# Shaping an antibody around an arginine on a DUF2635 protein

An arginine on a helix, with a second arginine beside it and two aspartates a little farther along, marks this site on a DUF2635 domain-containing protein from Pseudomonadota. The binder is an antibody Fv with a heavy chain (HC) and a light chain (LC).

Target sequence: MRVYPAPGLLCRDPVKKDLLPESGRDVSDNDLFWQRRLADGDVVTTPPKSTSAVTSATFRSNDE

Starting Fv: VH: QVQLVQSGAEVKKPGASVKVSCKAFGYTFTSYKMHWVRQAPGQGLEWVGWIYPGNGKTRYAQKFQGRVTMTRDTSISTAYMELSRLRSDDTAVYYCARLLNHEYDAFDSWGQGTMVTVSS VL: DIQMTQSPSSVSASVGDRVTIACQASQYIYDWLNWYQQRPGKAPQLLIYAAENLHSGVPSRFSGSGSGTDFTLTINSLQPEDFATYYCQQTYDSSYTFGGGTKLEIK

Co-folded model of the target and the binder:
């Protein structure tokens, strides 16, 4: 799956130790860390809007 | 300067419910997850759950699933934790704690704690 | 759930001593490990985040080390105000598990 940081949030990659880029990153569907982040709503699988949506802090969360 | 101010001590009977409040000051309430952690007398720390005030999303420890409800009122920057069907082993100090947020899941600010006593 | 094992459960030491507290995770958690100090009658306070990063305002005599499953908190030159209980916490998975605590007593 490809994951993107949710608007207004930062997510640190546990392996690469960088921030998840706004353009997203391909990760394993079976990765427990990224599945937890998805379930918590810290990351999303739909690319966020490229406008000022980051300042809106509106969260699109997927189901657990 | 971040500050979390909790509601006062509660004494309850078994089977009752308790609702603890945590009012936030000095930061954007909707931008940081709020966690709840409890500590029984003489015991260690136990995570209860979190709420994200920006959208109201919650996650609860499995032990509390079905008995705990976390809510918030963004107009007064206040988070709530309600625990139902109380029993004597729910006697504890309940803390709210703010997640450092963004990159780290560290609790950088804590409320003063709310003692909840459950006794017959 | 990821289990966190702290050792020792208590330690007695003198002012000026070096104290080391260990924490072990039941699975690999990279550096997603925090340390907290709790003084008697007080709320916990963050000391170390992401295994090794000193939180703002924490004295430099505190340090954290480790990665993966084995982590250490070190207090160099123990002070009277360091009399407290210390907790590790993992935040790698959704269980946010704390260690059982280490009570540090002054001789």
């Amino acid at each position: 799956m490809r994951v993107y940081p949710a608007p207004g949030l930062l997510c640190r990659d546990p392996v690469k130790k960088d921030l998840l880029p706004e353009s997203g990153r391909d990760v394993s569907d079976n990765d427990l860390f990224w599945q937890r982040r998805l379930a918590d709503g810290d990351v999303v699988t739909t690319p966020p809007k490229s406008t000022s949506a980051v300042t809106s802090a509106t969260f699109r969360s997927n189901d657990e | 300067q971040v500050q979390l101010v909790q509601s006062g001590a509660e004494v309850k009977k078994p089977g009752a419910s308790v609702k603890v409040s945590c009012k936030a000051f000095g930061y954007t309430f909707t931008s940081y997850k709020m966690h709840w952690v409890r500590q029984a007398p003489g015991q260690g720390l136990e995570w209860v759950g979190w709420i994200y005030p920006g959208n109201g999303k919650t996650r609860y420890a499995q032990k509390f699933q079905g008995r705990v409800t976390m809510t918030r009122d963004t107009s007064i920057s206040t988070a709530y934790m309600e625990l139902s069907r109380l029993r004597s082993d729910d006697t504890a100090v309940y803390y709210c704690a703010r997640l450092l947020n963004h990159e780290y899941d560290a609790f950088d600010s804590w409320g003063q704690g709310t003692m909840v006593t459950v006794s017959s | 759930d990821i289990q966190m094992t702290q050792s020792p459960s208590s330690v007695s030491a003198s002012v000026g001593d070096r104290v080391t507290i260990a924490c072990q995770a039941s699975q690999y958690i990279y550096d997603w490990l925090n340390w907290y100090q709790q003084r008697p009658g007080k709320a916990p306070q963050l000391l170390i985040y992401a295994a090794e990063n000193l939180h703002s305002g924490v004295p430099s005599r505190f340090s954290g080390s480790g990665s993966g499953t084995d982590f250490t908190l070190t207090i160099n030159s123990l002070q009277p105000e360091d009399f407290a209980t210390y907790y590790c916490q993992q935040t790698y998975d959704s269980s946010y598990t704390f260690g059982g605590g280490t009570k540090l007593e002054i001789k």

All structures and binding outcomes here are computed, and only experiments could confirm them. Numbering is sequential along each chain. Binder residues carry HC or LC, and unlabelled residues are the target's.

At the start, the HC meets the arginines Arg36 and Arg37 and the aspartates Asp40 and Asp42, while LC aromatic rings cover Pro14, Val15 and Phe33. Each variant makes one swap in the baseline, the best design so far.

## 1. HC Lys33Gln

Q: What happens when this CDR-H1 lysine becomes neutral?

A: HC Lys33Gln is predicted to bind far worse and is dropped. The lysine forms a salt bridge with Asp42, on a target loop. The variant cannot be placed reliably, but glutamine's lack of charge is a likely cause.

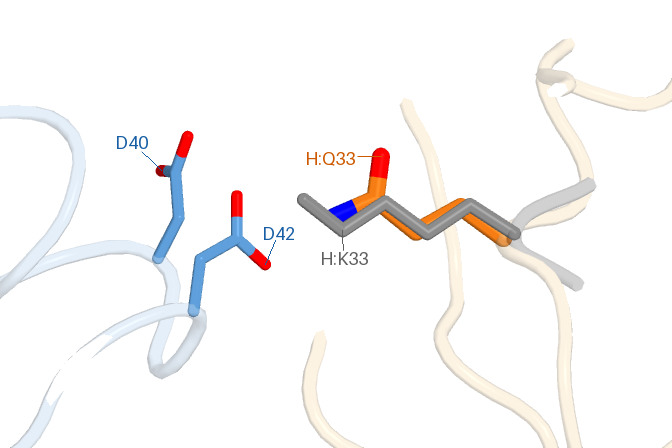
HC Lys33Gln is laid onto the earlier pose, with the old side chain gray, the new one orange, and target Asp40 and Asp42 blue. Throughout, dashed lines are the polar contacts of just the one model drawn; the text follows the consensus of the predictions, so the two can differ.

## 2. HC Lys33Arg

Q: How does arginine fare at the same position?

A: HC Lys33Arg is expected to leave affinity about the same, so lysine stays. Arginine keeps the Asp42 salt bridge and hydrogen bonds to the Asp40 backbone, but brings its positive charge near Arg36 and Arg37. Attraction and repulsion may cancel.

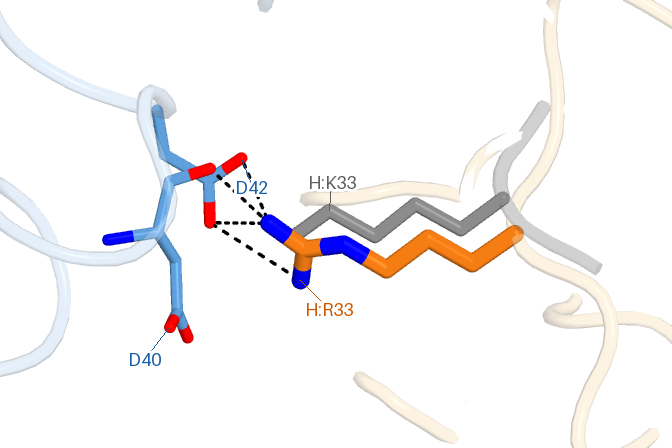
HC Lys33Arg is shown with target Asp40 and Asp42.

## 3. HC Arg59His

Q: What does histidine do in place of this CDR-H2 arginine?

A: HC Arg59His is expected to be a weaker binder and is set aside. The arginine pairs with the charge of Asp40, on the helix. No dependable pose emerges for histidine, which is shorter, mostly uncharged and probably unable to replace that salt bridge.

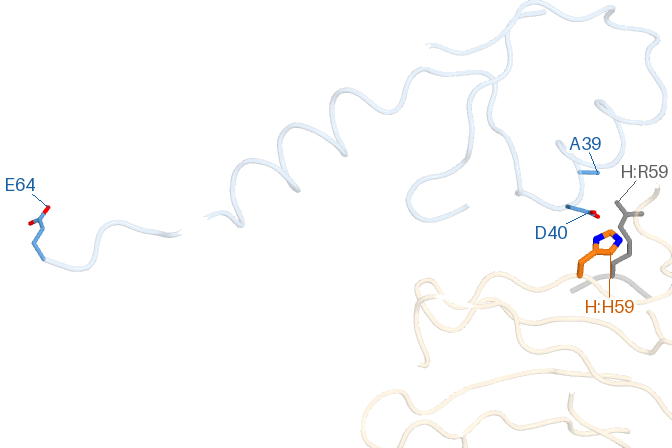
HC Arg59His is shown with target Ala39, Asp40 and Glu64.

## 4. HC His102Ser

Q: How does a small hydroxyl side chain compare with a ring in CDR-H3?

A: HC His102Ser is level by the score, and the baseline stands. Histidine rests against Leu10, whereas serine hydrogen bonds to that residue's backbone, apparently an even trade.

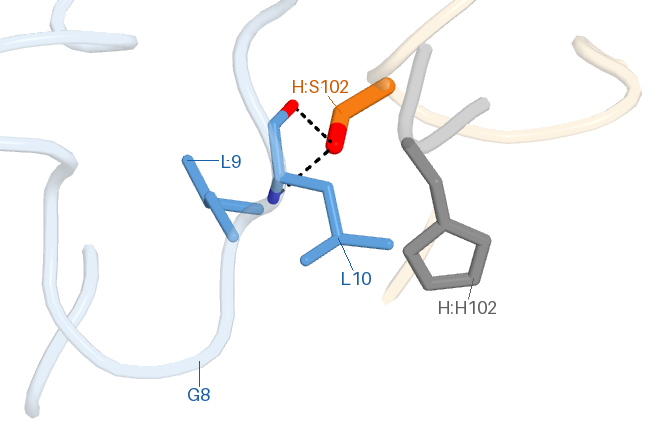
HC His102Ser appears beside target Gly8, Leu9 and Leu10.

## 5. HC Lys57Arg

Q: What comes of exchanging one positive side chain for another in CDR-H2?

A: HC Lys57Arg is predicted to bind about equally well and is not kept. Lysine hydrogen bonds to the Ala39 backbone and touches Asp40. Arginine instead bonds to the Asp40 backbone and touches Gly41, while HC Tyr52 gains contact with Leu9. The rearrangement brings no clear benefit.

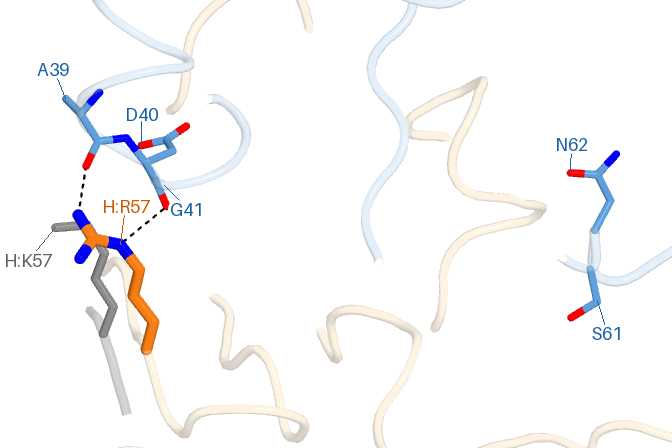
HC Lys57Arg appears with target residues including Ala39, Asp40 and Gly41.

## 6. LC Tyr92Ile

Q: What is the effect of a branched aliphatic side chain here in CDR-L3?

A: LC Tyr92Ile is expected to reduce affinity, so tyrosine remains. Tyrosine lies against Pro14 and Phe33, and its backbone hydrogen bonds to Arg36. The variant's placement is uncertain, but a flat ring plausibly fits those two target rings better than isoleucine does.

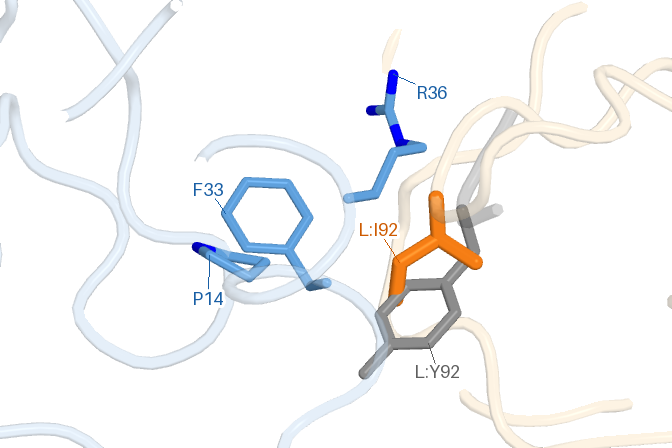
LC Tyr92Ile is shown with target Pro14, Phe33 and Arg36.

## 7. LC Tyr30Asn

Q: How does CDR-L1 respond to a small amide in place of tyrosine?

A: LC Tyr30Asn is inferior by the score and is discarded. Tyrosine covers the nonpolar loop residues Pro14 and Val15. Asparagine probably shields them less well, though there is no trustworthy pose to confirm it.

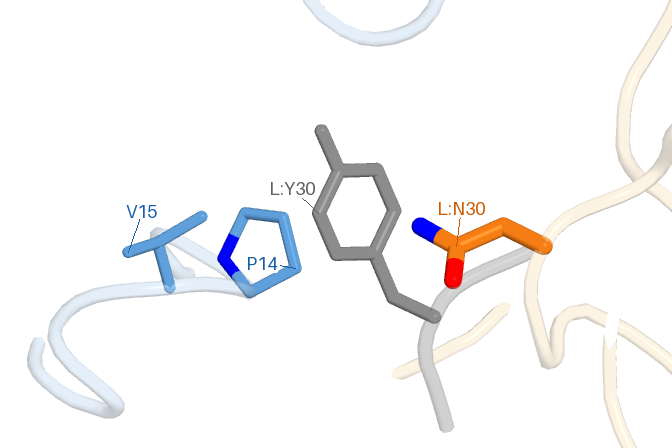
LC Tyr30Asn is shown with target Pro14 and Val15.

## 8. LC Asp31Tyr

Q: What if the neighbouring acid becomes aromatic?

A: LC Asp31Tyr is predicted to bind worse, and aspartate stays. It forms salt bridges with Arg12 and Lys17. The new contacts are unresolved, but neutral tyrosine cannot supply that charge pairing, which may explain the loss.

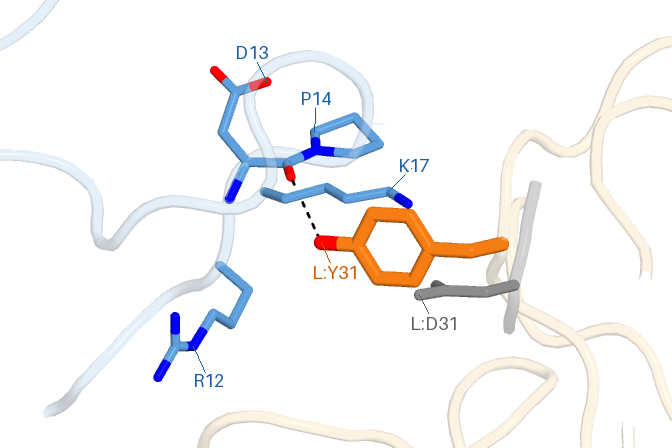
LC Asp31Tyr appears with target Arg12, Asp13, Pro14 and Lys17.

## 9. HC Asp105Glu

Q: What does lengthening this CDR-H3 acid by one carbon do?

A: HC Asp105Glu is expected to enhance affinity and becomes the baseline. Aspartate forms salt bridges with Arg36 and Arg37. Glutamate keeps the Arg36 bridge and approaches the like-charged Asp42, which does not explain a gain. However, the HC His102 backbone now hydrogen bonds to Arg37, so the longer acid may let the loop settle more favorably.

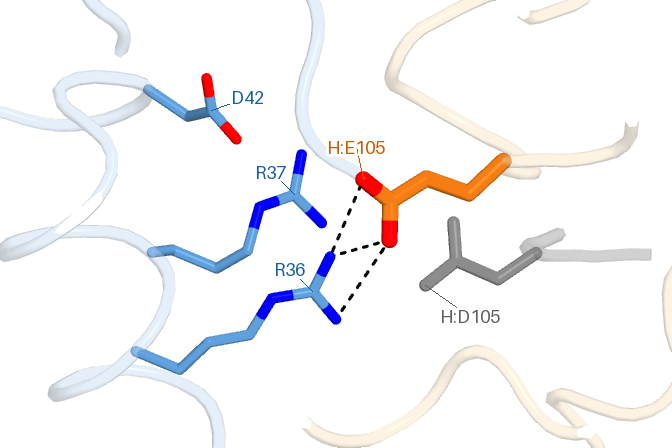
HC Asp105Glu is shown with target Arg36, Arg37 and Asp42.

## 10. LC Asp93Tyr

Q: What follows when a CDR-L3 acid becomes a tyrosine?

A: LC Asp93Tyr is expected to be a comparable binder and is not adopted. Both side chains only graze Arg36, probably too lightly for their chemistry to matter.

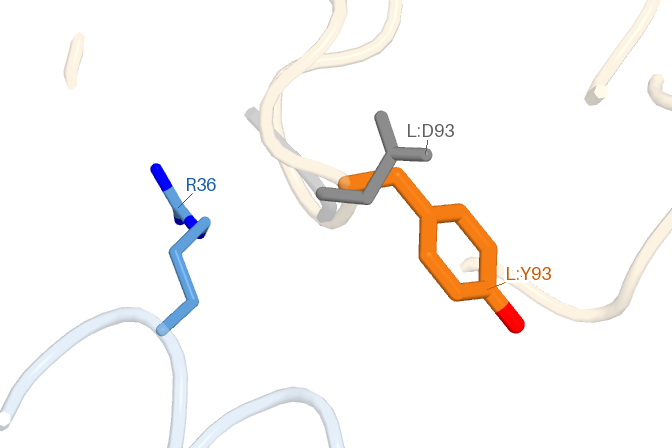
LC Asp93Tyr appears with target Arg36.

## 11. LC Tyr96Trp

Q: How does a larger ring behave farther along CDR-L3?

A: LC Tyr96Trp is expected to be a stronger binder and joins HC Asp105Glu in the baseline. Tyrosine hydrogen bonds to Arg36, while tryptophan packs against it. A broad, electron-rich ring suits arginine's flat cation, which may account for the gain.

Other contacts move too. LC Asp93 meets Leu32, HC Glu103 trades Leu19 for Leu10, and HC Arg59 comes near the like-charged Arg36.

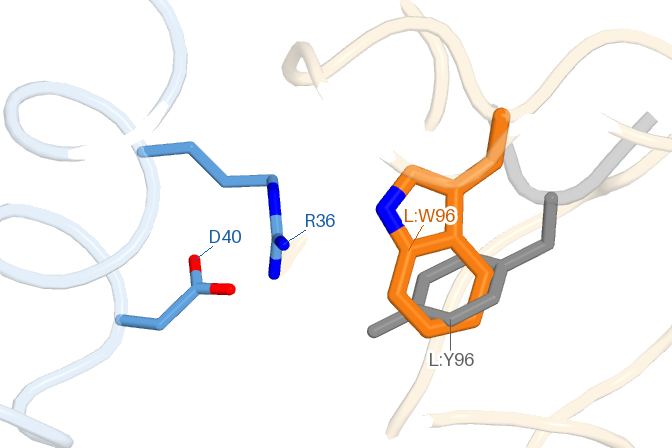
LC Tyr96Trp is shown with target Arg36 and Asp40.

## 12. HC Lys57Arg

Q: How does this CDR-H2 swap perform on the current baseline?

A: HC Lys57Arg is again about even by the score, so lysine is retained. Arginine preserves the hydrogen bond to the Ala39 backbone and adds one to the Asp40 backbone. The extra bond may merely replace one made with water.

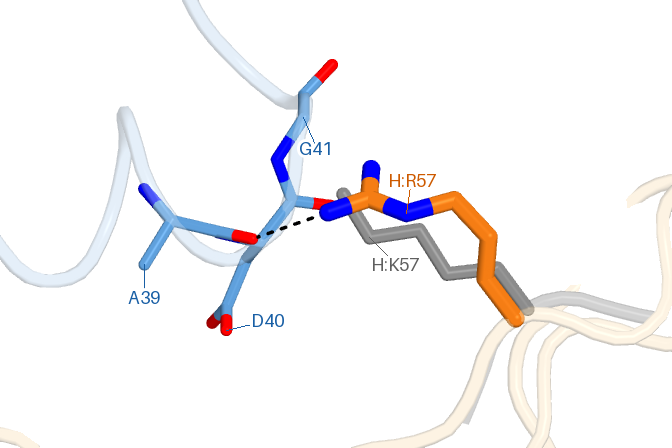
HC Lys57Arg appears with target Ala39, Asp40 and Gly41.

## 13. HC His102Ser

Q: How does this CDR-H3 swap perform on the current baseline?

A: HC His102Ser is predicted to bind better and is carried forward. Histidine here leans on Leu9. Serine exchanges that contact for a hydrogen bond to the Leu10 backbone, while its own backbone keeps the bond to Arg37.

That Arg37 bond is absent in variant 4, where the same swap is neutral. Serine may help only once the loop is seated this way, though the roles of the two intervening swaps cannot be separated.

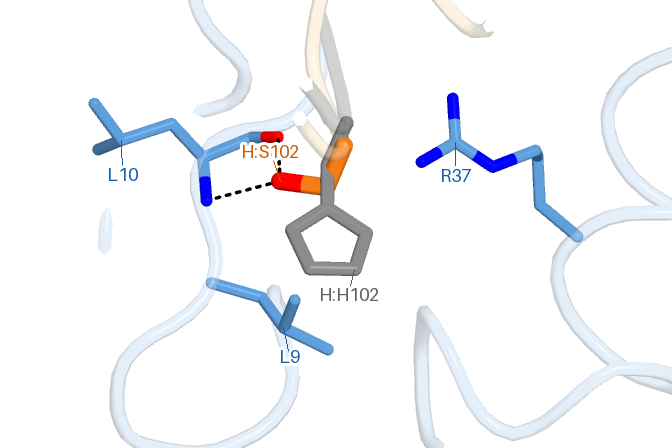
HC His102Ser is shown with target Leu9, Leu10 and Arg37.

## 14. LC Trp96Asn

Q: What happens with a small polar side chain facing Arg36?

A: LC Trp96Asn is expected to reduce affinity greatly, and tryptophan stays. The ring lies against Arg36, whereas asparagine makes no lasting target contact. The backbone hydrogen bonds from HC Ser102 to Arg37 and HC Glu103 to Arg12 also disappear.

HC Lys57 gains contact with Asp40, the LC Thr91 backbone bonds to Arg37, and HC Arg59 no longer crowds Arg36, but these changes evidently fall short. The ring may steady the wider interface.

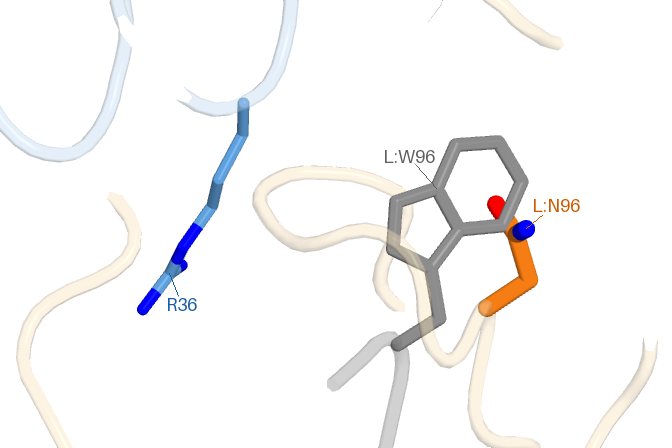
LC Trp96Asn appears with target Arg36.

## 15. HC Tyr52Leu

Q: What does leucine do in place of this CDR-H2 ring?

A: HC Tyr52Leu is predicted to bind much as the baseline does and is not kept. Neither side chain holds a steady target contact, which probably explains the tolerance. The pose shifts and HC Arg59 comes to rest against Arg36, without a clear effect.

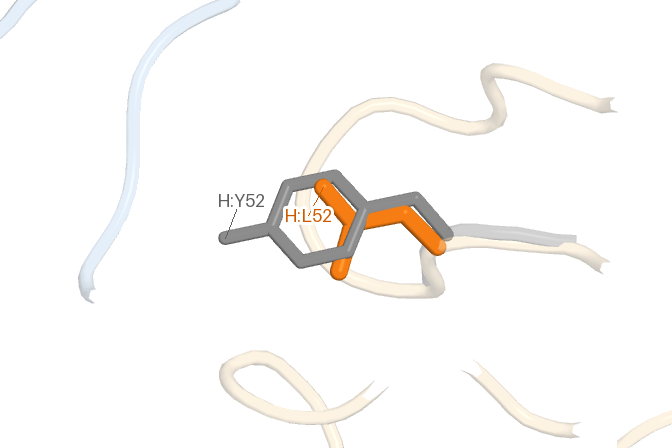
HC Tyr52Leu is shown with the old binder laid onto the new pose and no target residue near enough to draw.

## The resulting design

The best design is variant 13, combining HC Asp105Glu, LC Tyr96Trp and HC His102Ser. It is predicted to bind far better than the start, and its interface is modelled with moderate confidence.

Final Fv: VH: QVQLVQSGAEVKKPGASVKVSCKAFGYTFTSYKMHWVRQAPGQGLEWVGWIYPGNGKTRYAQKFQGRVTMTRDTSISTAYMELSRLRSDDTAVYYCARLLNSEYEAFDSWGQGTMVTVSS VL: DIQMTQSPSSVSASVGDRVTIACQASQYIYDWLNWYQQRPGKAPQLLIYAAENLHSGVPSRFSGSGSGTDFTLTINSLQPEDFATYYCQQTYDSSWTFGGGTKLEIK

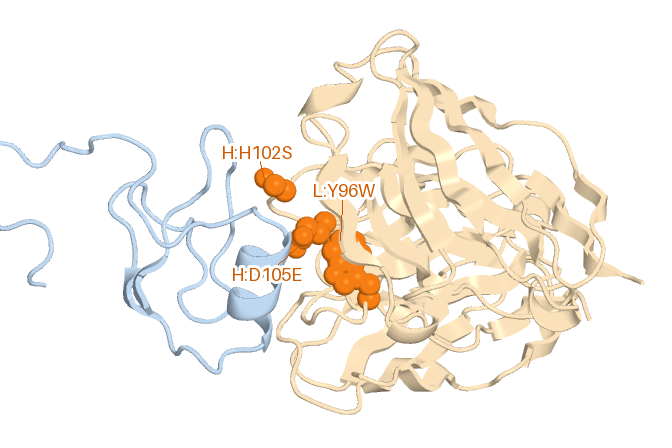
The whole final complex has the target in pale blue, the binder in pale orange, and side chains that differ from the start as orange spheres.

## What this target wants

At the helical arginines, the predictions favor an acid and a broad ring. Glutamate at HC 105 forms salt bridges with Arg36 and Arg37 in the final model, and tryptophan at LC 96 lies against Arg36. With those in place, serine is preferred at HC 102, where it bonds to the Leu10 backbone.

Around them, the predictions favor complementary charges: lysine or arginine at HC 33 for Asp42, arginine at HC 59 for Asp40, and aspartate at LC 31 for Arg12. Tyrosines at LC 30 and LC 92 suit the nonpolar patch of Pro14, Val15 and Phe33. HC Trp50 and LC Trp32 also line the interface but are untested.

The swaps tried at HC 52, HC 57 and LC 93 make little predicted difference. The ones to avoid remove a paired charge or replace a contacting aromatic ring, above all glutamine at HC 33 and asparagine at LC 96.